# Side-chain substitutions in a minibinder designed against cytochrome c oxidase assembly factor 6

Cytochrome c oxidase assembly factor 6 is a small mitochondrial protein that helps build the terminal enzyme of the respiratory chain. The site examined here lay mainly along one of its helices, where aromatic side chains are flanked by serines and charged residues.

Target sequence: MGLLSSLGLSSPAPAPPKTTAPDRTTRAKCWESRDLFFTCLDNNQILDSIKDANLAGKKCGSQLKAFERDCASSWVEYFKKRRVQEHKKAQLLAQMEAEGGQQLTAISSEPVSK

Starting binder, 63 residues: GNKFKYFLKKIKKYLKENPSKKAQIMLEFIEEMAEPVEKAESEEEEEEMAEMFIDQMKEDLKQ

Folding the sequences together gives this model.
Amino acid sequence: MGLLSSLGLSSPAPAPPKTTAPDRTTRAKCWESRDLFFTCLDNNQILDSIKDANLAGKKCGSQLKAFERDCASSWVEYFKKRRVQEHKKAQLLAQMEAEGGQQLTAISSEPVSK
Amino acid sequence: GNKFKYFLKKIKKYLKENPSKKAQIMLEFIEEMAEPVEKAESEEEEEEMAEMFIDQMKEDLKQ
């Protein structure tokens, strides 16, 4: 009796919680754990927790475990990539603004700024 | 889903037809972020991620 039931025919092990649409409290917890993990990364000067996964795990392992526990794995991957891409976007935009402004200002100064 | 892929195709075409440094930055962001959205574990998760991504794109286009 129990043997057939425990063979997983009636007990789909890891998937069922996924059908529970996250309420606002569950989503808020995921985002809170995400923010704590990213704050830990900031405090340790780690930008890319995917490339530097070993370091992120060593410095921020408890926050990472909470993040992975509170969010679906697809959300964890999304937020990790988004953090890196948002930082890259911000740097590129800032670089464009600095070069454009500097170029305009330097035009009149003929120091032949090379 | 297919709606997300169709939206991406349209916005990439628009950015390639209107080249600028900003368009290049947006194209690179799109290329990197489309894959995680498509890897969502459920249709509900994909829809939420896609909505967040679309909202980000609209914000970026406002200039």

The binder met this site chiefly through its second and third helices and the loop between them. Each trial altered the binder alone, beginning from the best design so far. All structures and binding outcomes were computational predictions, and none was tested by experiment.

## Trial 1: methionine 33 to phenylalanine

Met33, in the binder's second helix, lay against the target's Tyr78, Lys81, Arg82 and Gln85. Bearing phenylalanine here, the binder was predicted to bind less strongly, and the starting design was retained. No reliable binding arrangement emerged, perhaps because a rigid ring could not fit where flexible methionine had.

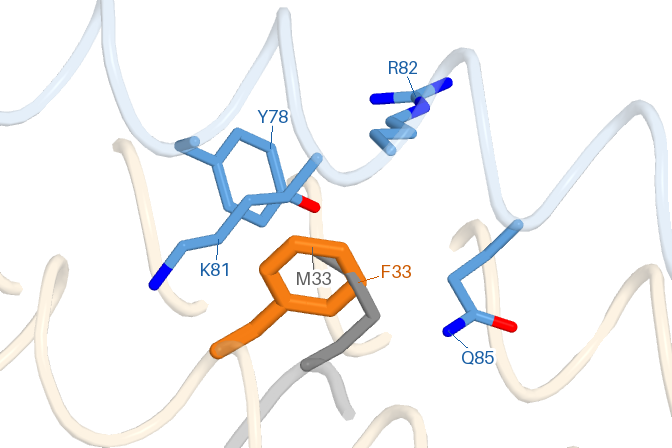
Methionine 33 to phenylalanine near Tyr78, Lys81, Arg82 and Gln85, with the old side chain in gray, the new one in orange and target residues in blue. Only one of the repeated predictions is pictured each time, with dashes for its possible hydrogen bonds; the text goes by what most predictions agree on, which may be fewer bonds.

## Trial 2: glutamate 32 to serine and glutamate 45 to serine

Glu32, in the second helix, touched the target's Gln85, while Glu45, in the third, hydrogen-bonded to Ser74 and rested on Trp75. Relative to the starting design, the paired serines left the predicted interaction about as strong, and they were not kept. Ser32 added a hydrogen bond to Gln85, but Ser45 only grazed Trp75. Salt bridges from binder Glu28 to target Lys88 and from binder Glu48 to target Arg27 also disappeared, so gains and losses may have cancelled.

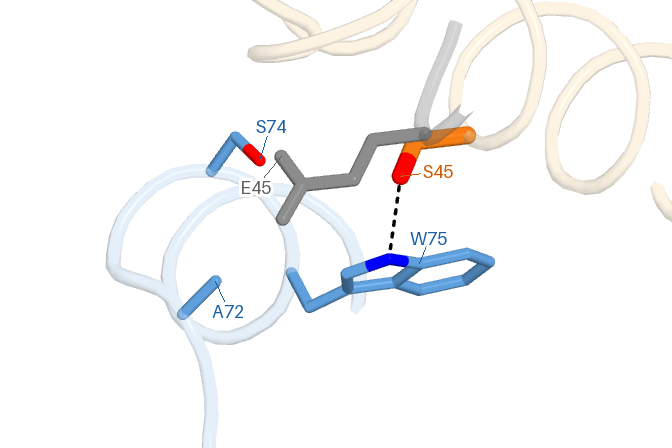
Glutamate 45 to serine, with target Ala72, Ser74 and Trp75.

## Trial 3: proline 36 to isoleucine and glutamate 45 to valine

Pro36, in the second helix, contacted the target's Tyr78 and Lys81, and Glu45 met Ser74 and Trp75. Upon these substitutions, the complex was predicted to form much more readily, and both were carried forward. The binder shifted, with Ile36 reaching Ser74 and Glu77 as well as Tyr78 and Lys81, and Val45 resting on Trp75. Nonpolar side chains plausibly suited this aromatic surface, and removing proline may have steadied the helix, although neither substitution was tested alone.

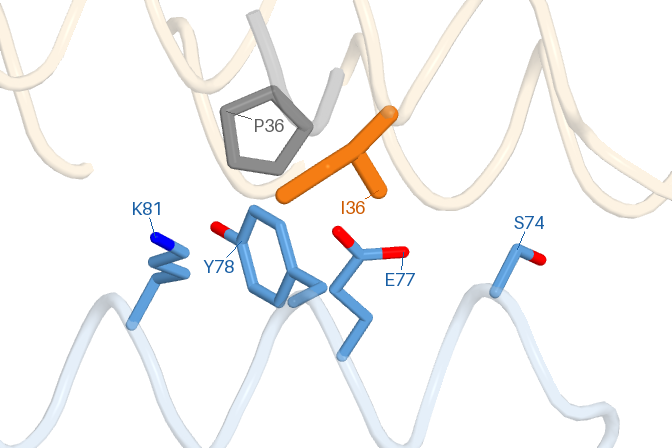
Proline 36 to isoleucine, with target Ser74, Glu77, Tyr78 and Lys81.

## Trial 4: glycine 1 to serine

Gly1, at the binder's amino terminus, made no lasting contact with the target. With serine in its place, the binder was predicted to bind more strongly, and this became the best design so far. Ser1 also stayed clear of the target. Binder Glu48 regained its salt bridge to target Arg27, and binder Glu32 left target Lys81, but no direct contact explained the improvement.

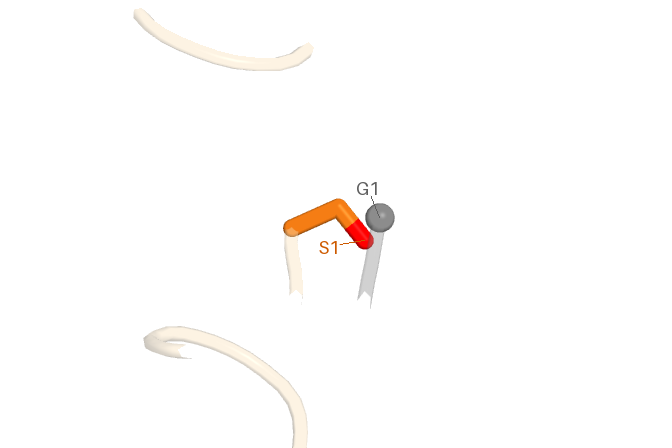
Glycine 1 to serine, with no target residue near enough to be drawn.

## Trial 5: methionine 49 to valine

Met49, in the third helix, lay against the target's Ser74, Trp75 and Tyr78. Relative to the best design so far, valine weakened the predicted interaction and was discarded. Val49 kept the same partners, but binder Ile36 lost target Tyr78 and binder Val45 lost target Trp75. The shorter, branched side chain probably filled this space less well, disturbing the packing around it.

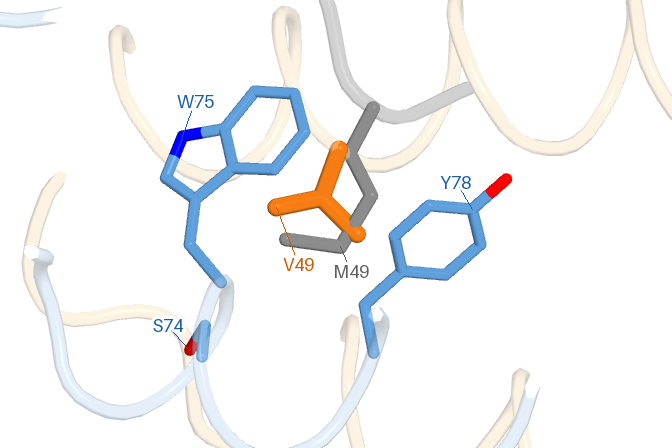
Methionine 49 to valine, with target Ser74, Trp75 and Tyr78.

## Trial 6: methionine 33 to isoleucine

Met33 now touched the target's Tyr78 and Lys81. Upon its replacement by isoleucine, the complex was predicted to form about as readily, and methionine stayed. Ile33 held Tyr78 but not Lys81. Taken with the earlier phenylalanine, this suggested room for a medium-sized aliphatic side chain, with the Lys81 contact adding little.

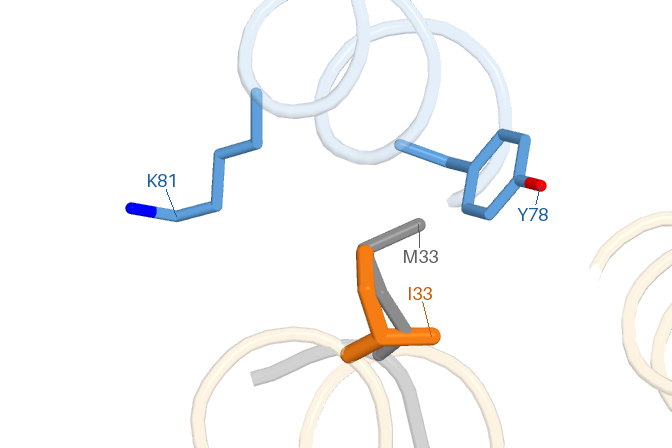
Methionine 33 to isoleucine, with target Tyr78 and Lys81.

## Trial 7: alanine 40 to serine

Ala40, in the loop between the binder's second and third helices, only brushed the target's Ser74. Bearing serine there, the binder was predicted to bind less strongly, so alanine was retained. Ser40 made the same marginal contact, which left the decline unexplained.

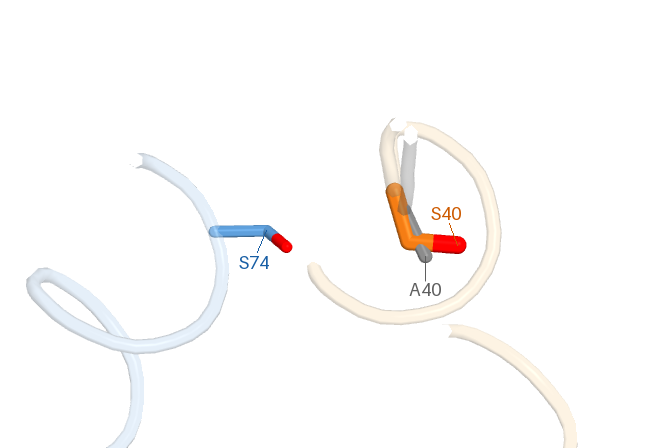
Alanine 40 to serine, with target Ser74.

## Trial 8: phenylalanine 29 to tyrosine

Phe29, in the second helix, rested on the target's Arg82 and Gln85. Relative to the best design so far, tyrosine strengthened the predicted interaction and was carried forward. Tyr29 kept both partners, while binder Gln56 gained contact with target Arg82 and binder Glu28 lost its salt bridge to target Lys88. A hydroxylated ring may have suited these polar surroundings better, although no new hydrogen bond from it was seen.

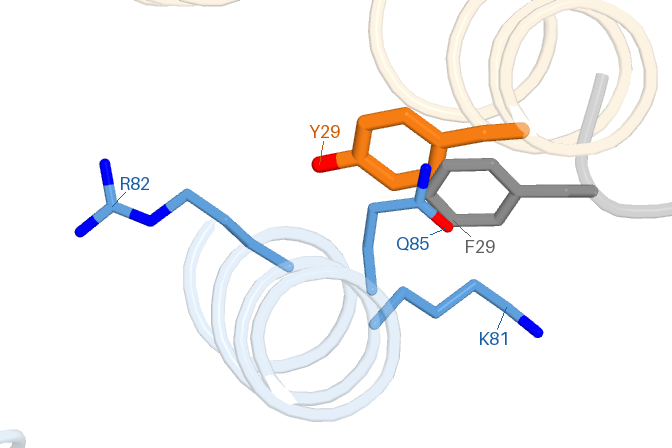
Phenylalanine 29 to tyrosine, with target Lys81, Arg82 and Gln85.

## Trial 9: isoleucine 36 to lysine and alanine 40 to valine

Ile36 spanned the target's Ser74, Glu77, Tyr78 and Lys81, and Ala40 lay at the edge of Ser74. Upon the two substitutions, the complex was predicted to form far less readily, and neither was kept. The binder moved, leaving Val40 against Ser74 and Lys36 touching only Lys81. Lost nonpolar packing and neighbouring positive charges were plausible causes, but crowding by valine could not be excluded.

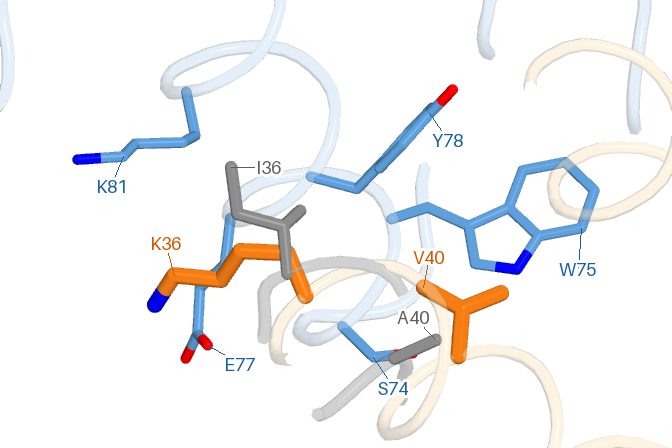
Isoleucine 36 to lysine and alanine 40 to valine, with the old binder overlaid on the new pose near target Ser74, Trp75, Glu77, Tyr78 and Lys81.

## Trial 10: glutamate 48 to tyrosine

Glu48, in the third helix, formed a salt bridge with the target's Arg27 and lay against Trp75. Carrying tyrosine instead, the binder was predicted to bind much less strongly, and glutamate was retained. Tyr48 touched Arg27, Trp75 and also Trp31, but the added packing apparently could not replace the charge pair. Farther away, binder Asp60 left target Lys89 and approached the similarly charged Glu86.

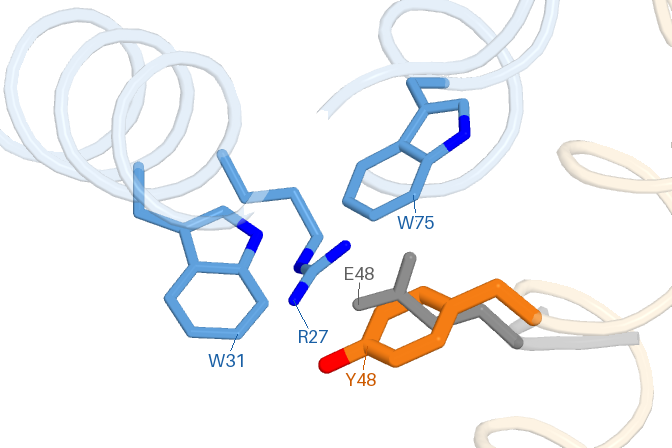
Glutamate 48 to tyrosine, with target Arg27, Trp31 and Trp75.

## Trial 11: isoleucine 25 to methionine and tyrosine 29 to leucine

In the second helix, Ile25 contacted the target's Leu92, and Tyr29 contacted Arg82 and Gln85. Relative to the best design so far, the pair weakened the predicted interaction and was set aside. Met25 extended to Lys88 and Lys89, whereas Leu29 kept only Gln85. Binder Phe53 also lost a backbone hydrogen bond to target Tyr78. Removing the ring from Arg82 may have been costly, though the two effects were not separated.

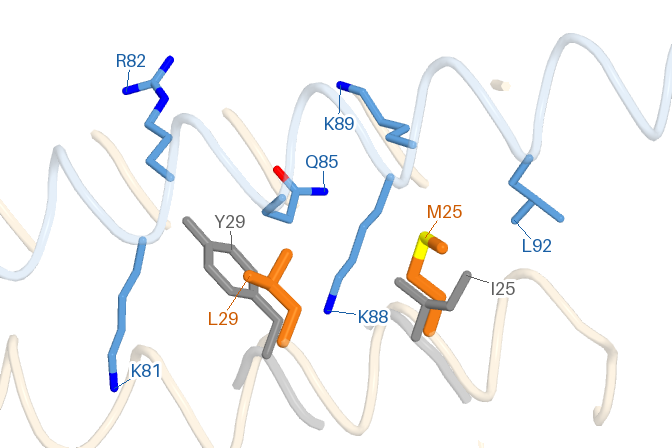
Isoleucine 25 to methionine and tyrosine 29 to leucine, with target Lys81, Arg82, Gln85, Lys88, Lys89 and Leu92.

## Trial 12: glutamate 41 to aspartate and methionine 52 to alanine

Glu41, in the loop, touched the target's Ala72 and hydrogen-bonded to Ser73 and Ser74, including their backbone. Met52, in the third helix, sat among the target's Trp31, Trp75, Tyr78 and Phe79. Upon shortening both side chains, the complex was predicted to form far less readily, and the variant was dropped. In a shifted arrangement, Asp41 still bonded to both serines but lost Ala72, while Ala52 reached only Trp75. Emptying the aromatic pocket seemed the likelier cause, although the shorter acid may have contributed.

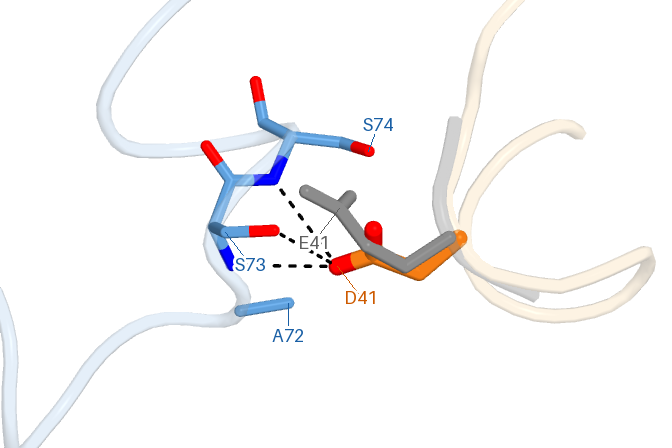
Glutamate 41 to aspartate, with the old binder overlaid on the new pose near target Ala72, Ser73 and Ser74.

## Trial 13: valine 45 to glutamate and methionine 52 to phenylalanine

Val45 rested on the target's Trp75, and Met52 occupied the aromatic pocket. Bearing both substitutions, the binder was predicted to bind much less strongly, so neither was adopted. Glu45 exchanged Trp75 for a hydrogen bond to Ser74, and Phe52 added Arg82 to the aromatic contacts. The binder shifted, and its Glu41 lost a hydrogen bond to the backbone of target Ser73. The bulkier ring, the restored charge or both may have displaced it.

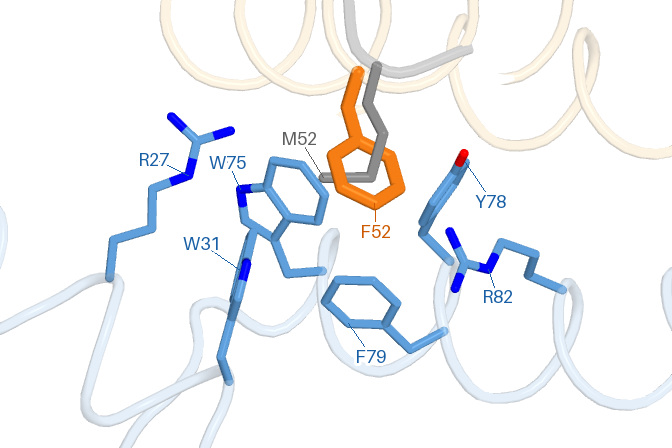
Methionine 52 to phenylalanine, with the old binder overlaid on the new pose near target Arg27, Trp31, Trp75, Tyr78, Phe79 and Arg82.

## Trial 14: valine 45 to isoleucine

Val45, whose partner was the target's Trp75, was next replaced on its own. Relative to the best design so far, isoleucine made the predicted interaction neither appreciably stronger nor weaker, and valine stayed. Ile45 lay on the same tryptophan, so its extra carbon apparently found little more to cover.

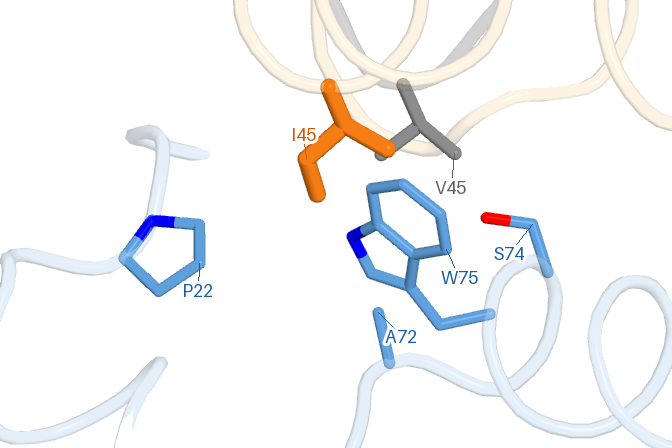
Valine 45 to isoleucine, with target Pro22, Ala72, Ser74 and Trp75.

## Trial 15: glutamate 41 to lysine

Glu41 linked the binder's loop to the target's Ala72, Ser73 and Ser74. Upon this charge reversal, the complex was predicted to form far less readily, and glutamate was kept. Lys41 merely grazed Ser74, and the binder shifted, its Lys21 pairing with target Glu99. The serines begin a target helix, where exposed backbone amides favor a hydrogen-bond acceptor. A carboxylate can fill that role, whereas lysine's charged amine cannot, which probably explained the loss.

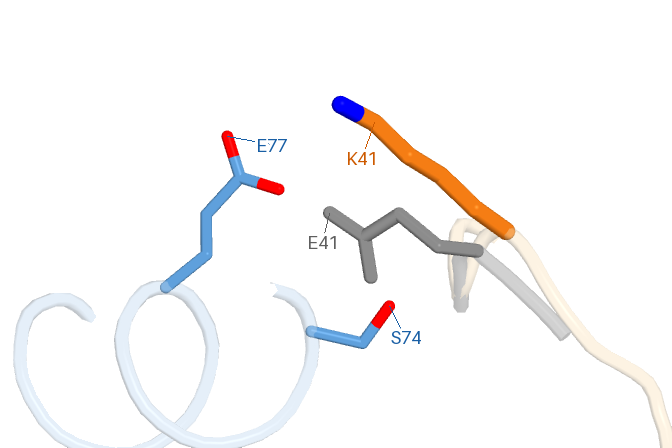
Glutamate 41 to lysine, with the old binder overlaid on the new pose near target Ser74 and Glu77.

## Trial 16: lysine 21 to tryptophan and glutamate 48 to tyrosine

Lys21, in the second helix, touched the target's Leu92, while Glu48 met Arg27 and Trp75. With both aromatic replacements, the binder was predicted to bind much less strongly, and they were rejected. No arrangement could be modelled with confidence. Since Tyr48 had been damaging alone, the result showed only that Trp21 did not rescue it.

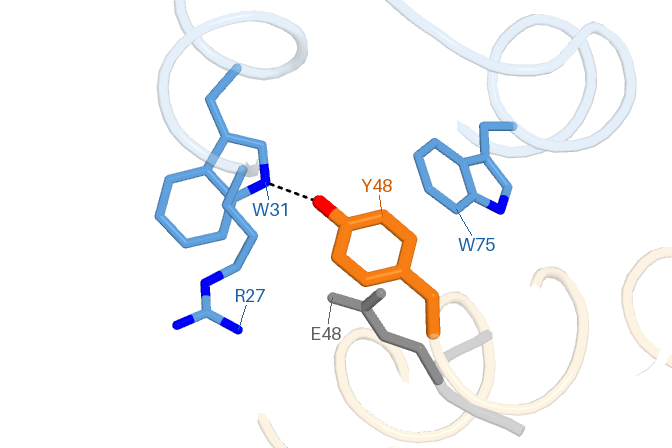
Glutamate 48 to tyrosine, shown beside target Arg27, Trp31 and Trp75.

## Trial 17: alanine 40 to isoleucine and glutamate 41 to serine

In the loop, Ala40 skimmed the target's Ser74, and Glu41 bonded to Ser73 and Ser74. Relative to the best design so far, the pair made the predicted interaction far weaker and was not retained. The binder shifted, with Ile40 reaching Ser74, Glu77 and Tyr78 while Ser41 made no persistent contact. As with lysine at position 41, loss of the carboxylate was a likely cause, though the bulk of isoleucine may also have mattered.

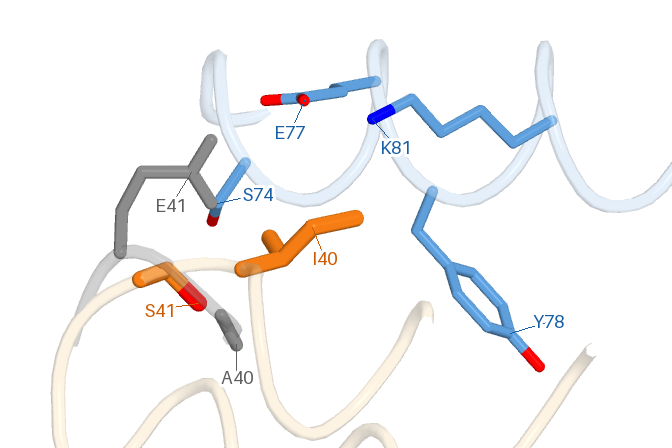
Glutamate 41 to serine and alanine 40 to isoleucine, with the old binder overlaid on the new pose near target Ser74, Glu77, Tyr78 and Lys81.

## The final design and the preferences of the target

The best design overall came from trial 8 and combined glycine 1 to serine, phenylalanine 29 to tyrosine, proline 36 to isoleucine and glutamate 45 to valine. Its interface was modelled with confidence, and its predicted binding was far stronger than that of the starting design.

Final binder: SNKFKYFLKKIKKYLKENPSKKAQIMLEYIEEMAEIVEKAESEEVEEEMAEMFIDQMKEDLKQ

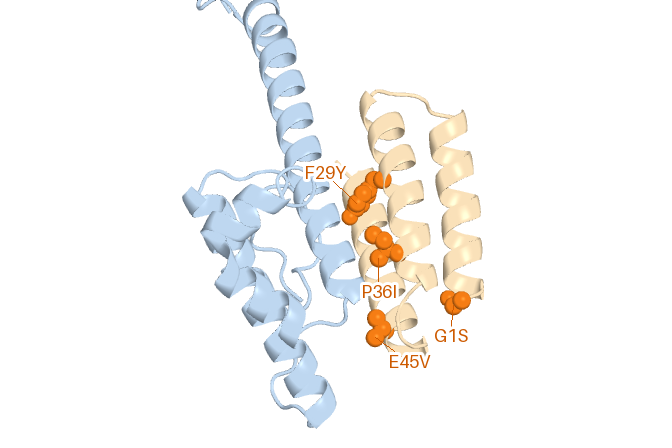
The whole final complex, with the target in pale blue, the binder in pale orange and side chains that differ from the start as orange spheres.

The predictions favored a nonpolar centre over the target's Trp31, Trp75, Tyr78 and Phe79. In the binder, this meant methionine at positions 49 and 52, isoleucine at 36, valine or isoleucine at 45, and methionine or isoleucine at 33. Around that centre, they favored binder Glu41 at target Ser73 and Ser74, binder Glu48 at target Arg27, and binder Tyr29 against target Arg82 and Gln85. Binder Gln56 and Asp60, never varied, added polar links to target Glu86 and Lys89.

The predictions argued against removing the acid at binder position 41 or 48, shortening Met49, and placing phenylalanine at 33 or serine at 40. Lysine at 36, leucine at 29 and either alanine or phenylalanine at 52 also appeared unfavorable, though only in paired substitutions. Overall, they favored side chains that matched the local shape and charge over those that simply touched more of the target.